Interviewer: The target is an HNH domain-containing protein from a marine sediment metagenome, possibly just one domain of it.

Target sequence: MKQTPLRPVSKKQSKELAVRTSLKRELLDECDHTCMTCNNLRLDFRGLSLSHVIALGSGGKTTRENCLIECYPCHDEYEKHAERRPEWQKVKFNIE

Starting nanobody: EVQLVESGGGLVQAGGSLRLSCVASGITLKNRLMAWYRQPPGNERDWVATIIGKLTYYADSVKGRFTVSRDNAKNTLYLQMNSLEPEDTATYYCWDDLLDIWGQGTLVTVSS

Structure prediction before any mutation:
Amino acid sequence: MKQTPLRPVSKKQSKELAVRTSLKRELLDECDHTCMTCNNLRLDFRGLSLSHVIALGSGGKTTRENCLIECYPCHDEYEKHAERRPEWQKVKFNIE
Amino acid sequence: EVQLVESGGGLVQAGGSLRLSCVASGITLKNRLMAWYRQPPGNERDWVATIIGKLTYYADSVKGRFTVSRDNAKNTLYLQMNSLEPEDTATYYCWDDLLDIWGQGTLVTVSS
């Protein structure tokens, strides 16, 4: 069975991936690889993600003003339940 | 035993500056998510600033006037407050997110 090559991403997707990768690298270094939401309390083996407070599909941008470094459990929970975010995040990002 | 002790508060005229300190014992502040909060007289506690690693975040009301920083050698968190306004009058608290502990606070009074 021949292995099918991966399909190329669009030019728009490629630019977004590059912006996301660069921002994630910068923020990870600056926050010393610490989940900004649980302060690494959850100890998740999947590591840390770049989370958008306002989703891209809702008009959010991949910028320092809209992105956080979070572990996967925090990302999953607070994507669904933004009202449960820490108080400082709710105030900073005007959530709820 | 873990303690956070704030200092540096006092009376200052509007437009003035103060630097608050929060000295920690029993924990090392490096890499921890720490914050400053304030409680104006007769009001609820308000978030002021958060620091994690080198990243800092500020409430809109203080952005550009206040700077949070950390000196790992002294195990001390700072809040530099410039261009103070009477609305900044409050008791200021430092907070450690992981342990959910607070200092006892330092009073800042800004006169007009």

Numbering runs sequentially along each chain, without an antibody scheme. Where is the site?

Designer: It spans the target's helical L27, E30 and C31, a loop bearing D32, T34, M36 and L41, and helical W88, V91 and K92. The nanobody lays CDR2 across E30, M36 and W88, with CDR1 beside D32 and M36, CDR3 at L41, and its framework W47 against W88. All structures and binding outcomes here are computed, not measured.

Interviewer: With the start as the running best, what does L55Y/L98S do?

Designer: It is predicted to impair binding severely. The binder's L55 in CDR2 nestles among the target's L27, E30, C31 and M36, and its L98 in CDR3 meets target L41. The mutant has no reliable pose. Tyrosine may be too bulky, or serine too small and polar.

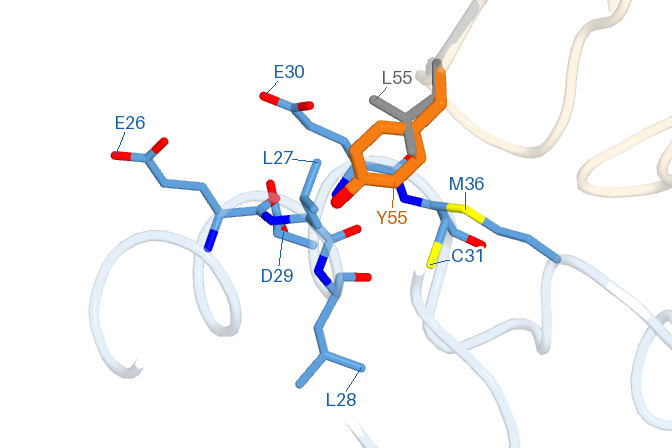
L55Y overlaid on the earlier pose near target L27, E30, C31 and M36, with the old side chain gray, the new one orange and target residues blue. Here and below, any dashes link polar atoms that lie close in one sampled model; some don't hold up in repeat predictions, and the text doesn't count them.

Interviewer: And I52L/L55E?

Designer: Predicted binding is greatly impaired, and the complex cannot be placed with certainty. The binder's I52, also in CDR2, normally rests against target T34 and M36. Glutamate at 55 would put negative charge in a greasy patch beside target E30, a plausible penalty, though the leucine may contribute.

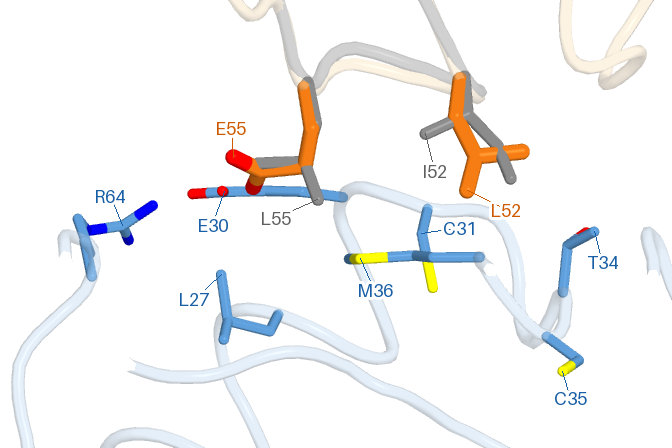
I52L/L55E overlaid on the earlier pose, with target E30, C31, T34 and M36.

Interviewer: What about L33I/I52V?

Designer: This is predicted to improve binding greatly and becomes the running best. In CDR1, I33 keeps target M36, gives up W88 and reaches N39, adding a backbone hydrogen bond. The smaller V52 keeps target T34 and trades M36 for C31. The binder's N31 leaves target D32 for a backbone hydrogen bond to N39, which binder L98 now touches too. Compact, beta-branched side chains may seat the target loop better, but neither replacement can claim the gain alone.

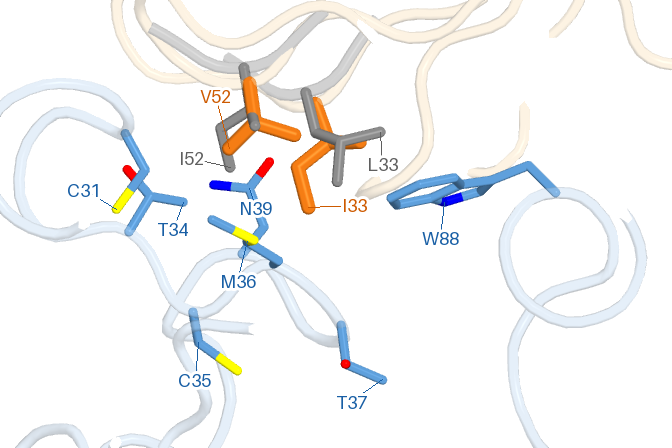
L33I/I52V beside target C31, T34, M36 and N39.

Interviewer: From there, G53Y/Y57R?

Designer: The mutant is predicted to impair binding heavily, leaving no dependable pose. In CDR2, G53 skims target E30, C31 and D32, while Y57 leans against W88 and K92. A ring may not fit at 53, and arginine at 57 would bring positive charge near the target's lysine.

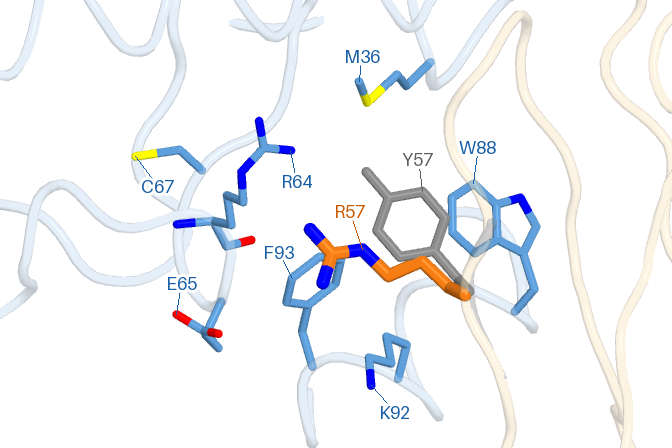
Y57R overlaid on the earlier pose, near target M36, W88 and K92.

Interviewer: How does I33D/V52L fare?

Designer: Binding is predicted to be much impaired, and its geometry is uncertain. Aspartate would put a charge where isoleucine covers target M36. Leucine branches farther out than valine and may sit poorly against target C31 and T34.

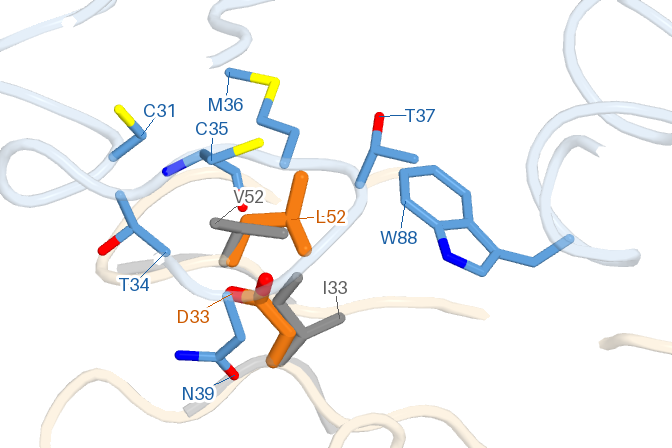
I33D/V52L overlaid on the earlier pose, with target C31, T34, M36 and N39.

Interviewer: What happens with R32N/Y58L?

Designer: Predicted binding is essentially unchanged, so the running best stays. The binder's CDR1 position 32 only grazes target N39 either way. In CDR2, L58 gains a backbone hydrogen bond to target K92, and L55 gains one to E30. Binder residues 31 and 33 lose theirs to N39, and binder W95 leaves target W88. These shifts may cancel.

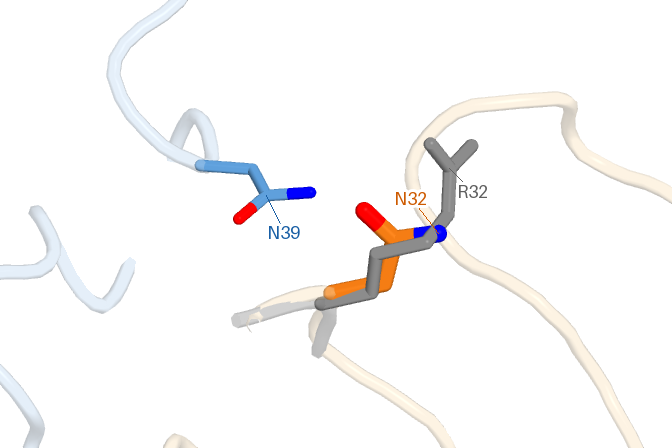
R32N next to target N39.

Interviewer: And T50M/L98V?

Designer: Together they are predicted to impair binding sharply, with no trustworthy pose. The binder's T50 in CDR2 lies against target W88, where methionine may be too long. Valine may fall short of leucine's span across target N39 and L41.

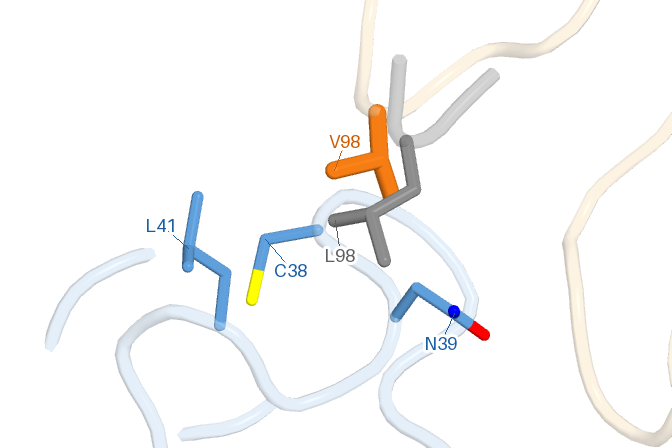
L98V with target C38, N39 and L41.

Interviewer: What does R32I/I33S give?

Designer: It is predicted to impair binding markedly, and the arrangement is unresolved. Since the binder's position 32 hardly meets the target, I suspect the serine, which removes most of the hydrocarbon lying against target M36 and N39.

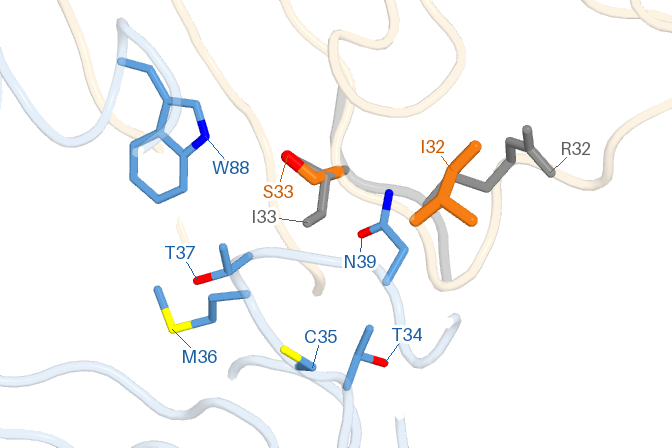
R32I/I33S near target M36, T37 and N39.

Interviewer: How about V52T/D97W?

Designer: Again, predicted binding is strongly impaired and no pose is convincing. Threonine keeps valine's shape but brings a hydroxyl to target C31 and T34. In CDR3, D97 just brushes target T37, C38 and N39, and a rigid tryptophan might crowd them. Either could be responsible.

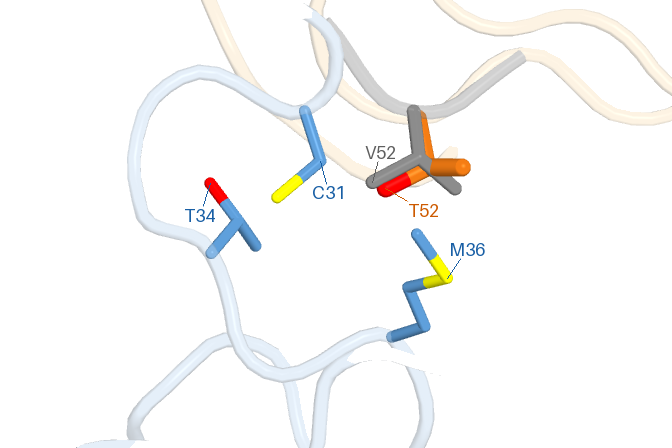
V52T overlaid on the earlier pose, with target C31, T34 and M36.

Interviewer: And L55M/L98V?

Designer: This pair is predicted to impair binding substantially. M55 retains target E30, C31 and M36 but loses L27, while V98 keeps L41 and exchanges N39 for C38. The binder's I33 loses its hydrogen bond to target N39, and other contacts shuffle. Both replacements are hydrophobic, so shape probably matters too.

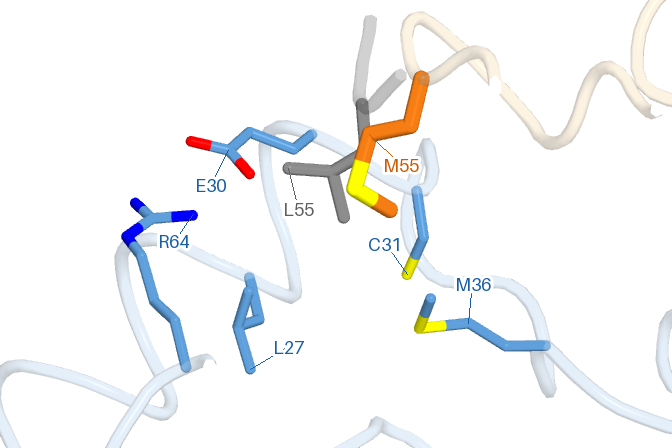
L55M among target L27, E30, C31 and M36.

Interviewer: What comes of I33T/T50Y?

Designer: A large impairment of binding is predicted, without a credible pose. Threonine is beta-branched like isoleucine but offers target M36 less nonpolar surface. Tyrosine needs far more room beside target W88 than T50 does.

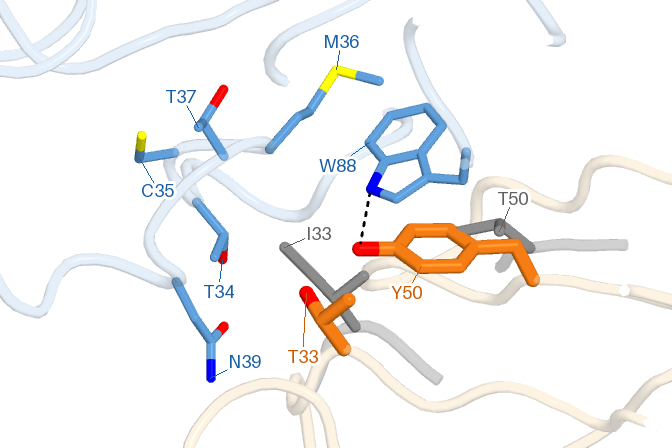
I33T/T50Y with target M36, N39 and W88.

Interviewer: Consider N31H/R32S.

Designer: It is predicted to leave binding about the same, and is not kept. H31 only skirts target D32 and N39, and S32 remains peripheral. Binder residues 31 and 33 lose their hydrogen bonds to target N39, and L98 leaves it, while I33 gains T34. Those bonds therefore seem dispensable.

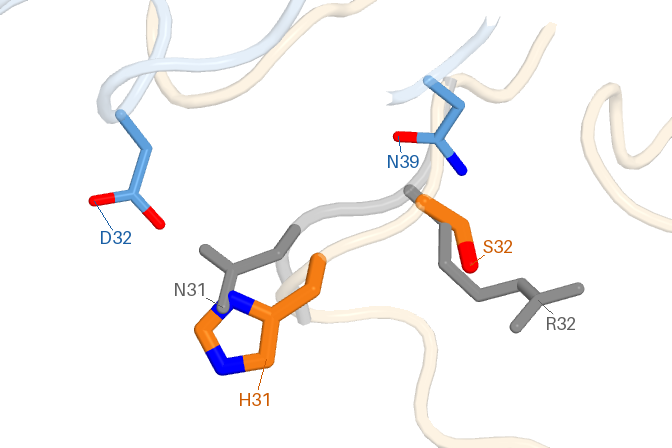
N31H/R32S beside target D32 and N39.

Interviewer: What about L55Y/Y57K?

Designer: The pair is predicted to impair binding badly, with no clear placement on the target. Tyrosine may overfill leucine's niche by target L27 and M36. Lysine removes the ring beside target W88 and brings like charge toward K92.

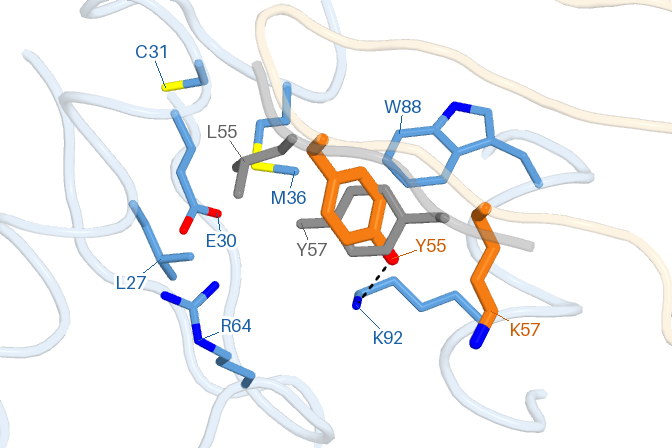
L55Y/Y57K with target L27, M36, W88 and K92.

Interviewer: And T50N/L55I?

Designer: Binding is predicted to be plainly impaired. Yet N50 still meets target W88, and I55 keeps all of leucine's partners. The binder's I33 even gains target T37, and Y58 a backbone hydrogen bond to K92. The contacts do not explain this loss.

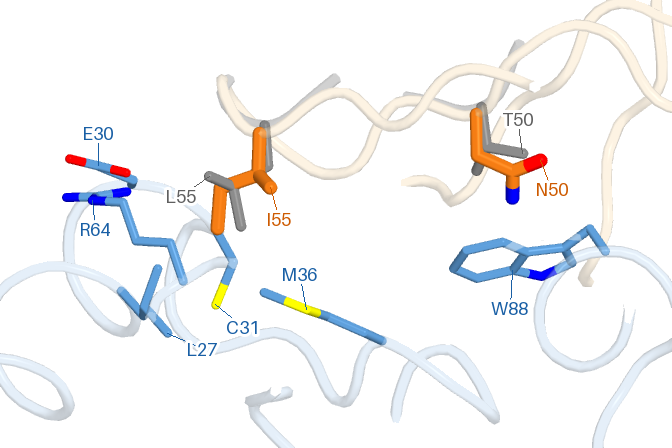
T50N/L55I near target L27, E30, M36 and W88.

Interviewer: How does K54R/Y57F do?

Designer: It is predicted to improve binding clearly and becomes the running best. In CDR2, R54 preserves lysine's contact and backbone hydrogen bond with target E30, and adds a salt bridge to D29. F57 keeps target W88 and trades K92 for M36 and L68, while binder V52 regains M36. Arginine's broad charged tip plausibly suits the acidic helix, and a ring without a hydroxyl the hydrophobic patch, though their shares are unknown.

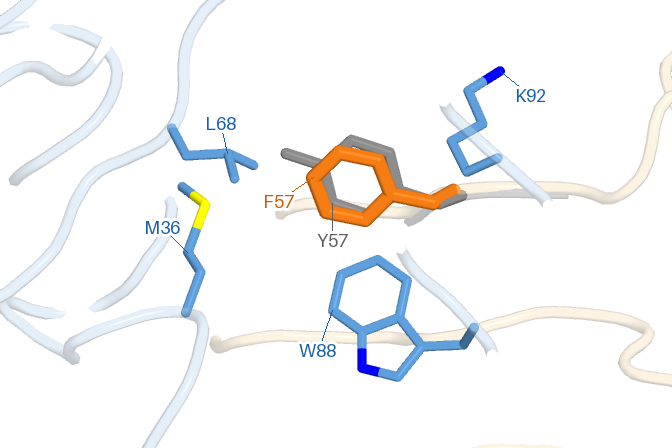
Y57F with target M36, L68, W88 and K92.

Interviewer: On that background, K30R/G53L?

Designer: This mutant is predicted to impair binding considerably. The binder's CDR1 position 30 stays at the fringe of target D32. L53 now presses against target E30, C31 and D32, which glycine only skimmed. Added contact need not help: the turn may need glycine's small size or backbone freedom, which would fit the G53Y mutant too.

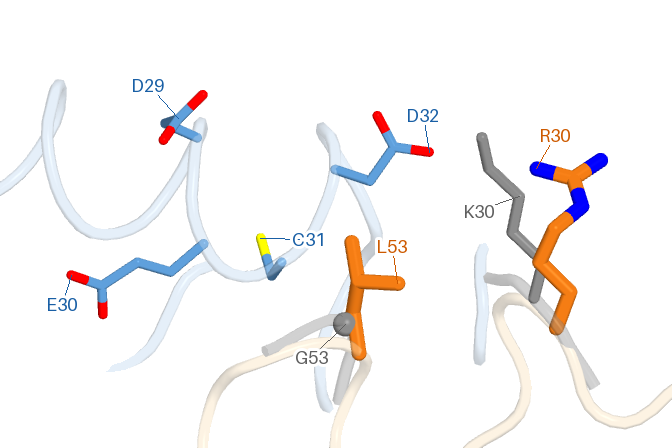
K30R/G53L beside target D29, E30, C31 and D32.

Interviewer: What does R32T/V52L do?

Designer: Predicted binding is steeply impaired. T32 remains marginal to target N39. L52 keeps target C31 and M36 but loses T34, and binder I33 loses its hydrogen bond to N39. Every mutant with leucine at 52 fares poorly, suggesting a shape mismatch, although it always comes with another replacement.

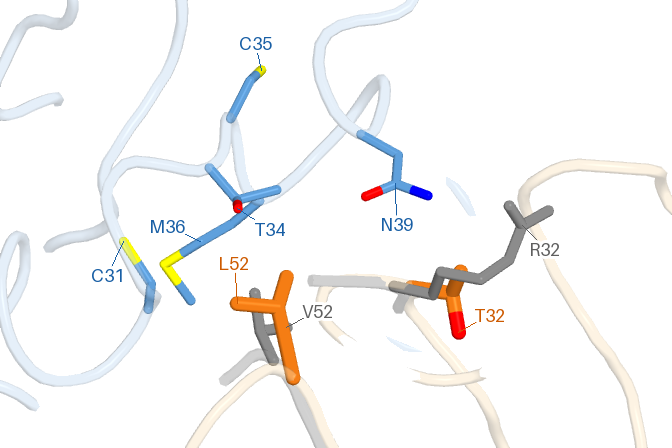
R32T/V52L with target C31, T34, M36 and N39.

Interviewer: And N31R/D97R?

Designer: These are predicted to improve binding distinctly, and both are kept. R31 retains the backbone hydrogen bond to target N39 and lies along D32, forming a salt bridge and a hydrogen bond to its backbone. Where D97 scarcely reached target T37, R97 hydrogen-bonds to that residue's backbone and touches C38. The binder's R54 adds a bond to the backbone of target D29, and W47 shifts from K92 to E87, while V52 loses T34 and L55 loses L27. Long, flexible hydrogen-bond donors seem to suit these edges, though the credit cannot be divided.

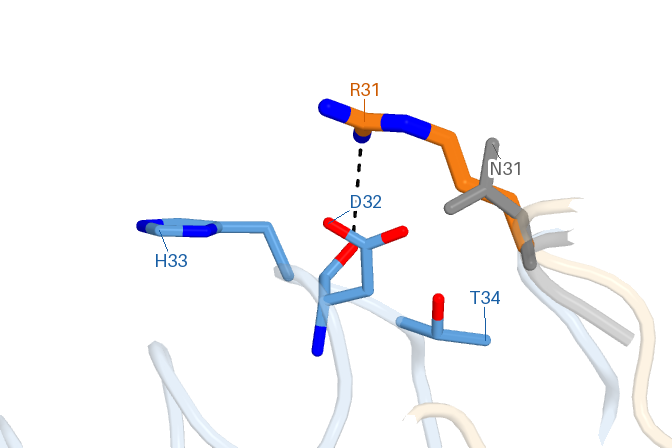
N31R beside target D32, H33 and T34.

Interviewer: Which design is best overall?

Designer: That one, carrying N31R/L33I/I52V/K54R/Y57F/D97R. It is predicted to improve binding greatly over the start, and its interface is modelled with confidence.

Final sequence: EVQLVESGGGLVQAGGSLRLSCVASGITLKRRIMAWYRQPPGNERDWVATIVGRLTFYADSVKGRFTVSRDNAKNTLYLQMNSLEPEDTATYYCWDRLLDIWGQGTLVTVSS

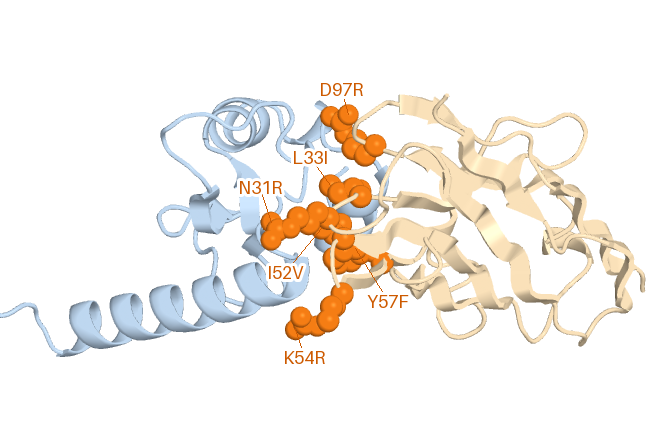
The final complex, target pale blue and binder pale orange, with side chains that differ from the start as orange spheres.

Interviewer: So what does this target want from a binder?

Designer: The predictions favor a closely fitted hydrophobic center with arginines around it. The binder's I33, V52, L55 and F57 surround target M36. Its W47, small T50 and aromatic F57 cover target W88, and L98 meets N39 and L41. At the rim, binder R31 and R54 pair with target D32 and D29, while R97 bonds to the backbone of T37. Binder position 32 appears to contribute little directly.

The predictions argue against polar side chains at binder position 33, leucine or threonine at 52, bulk at 50 or in place of G53, positive charge at 57, and swapping out the leucines at 55 and 98. Since replacements always come in pairs, each of these single-position preferences is an inference.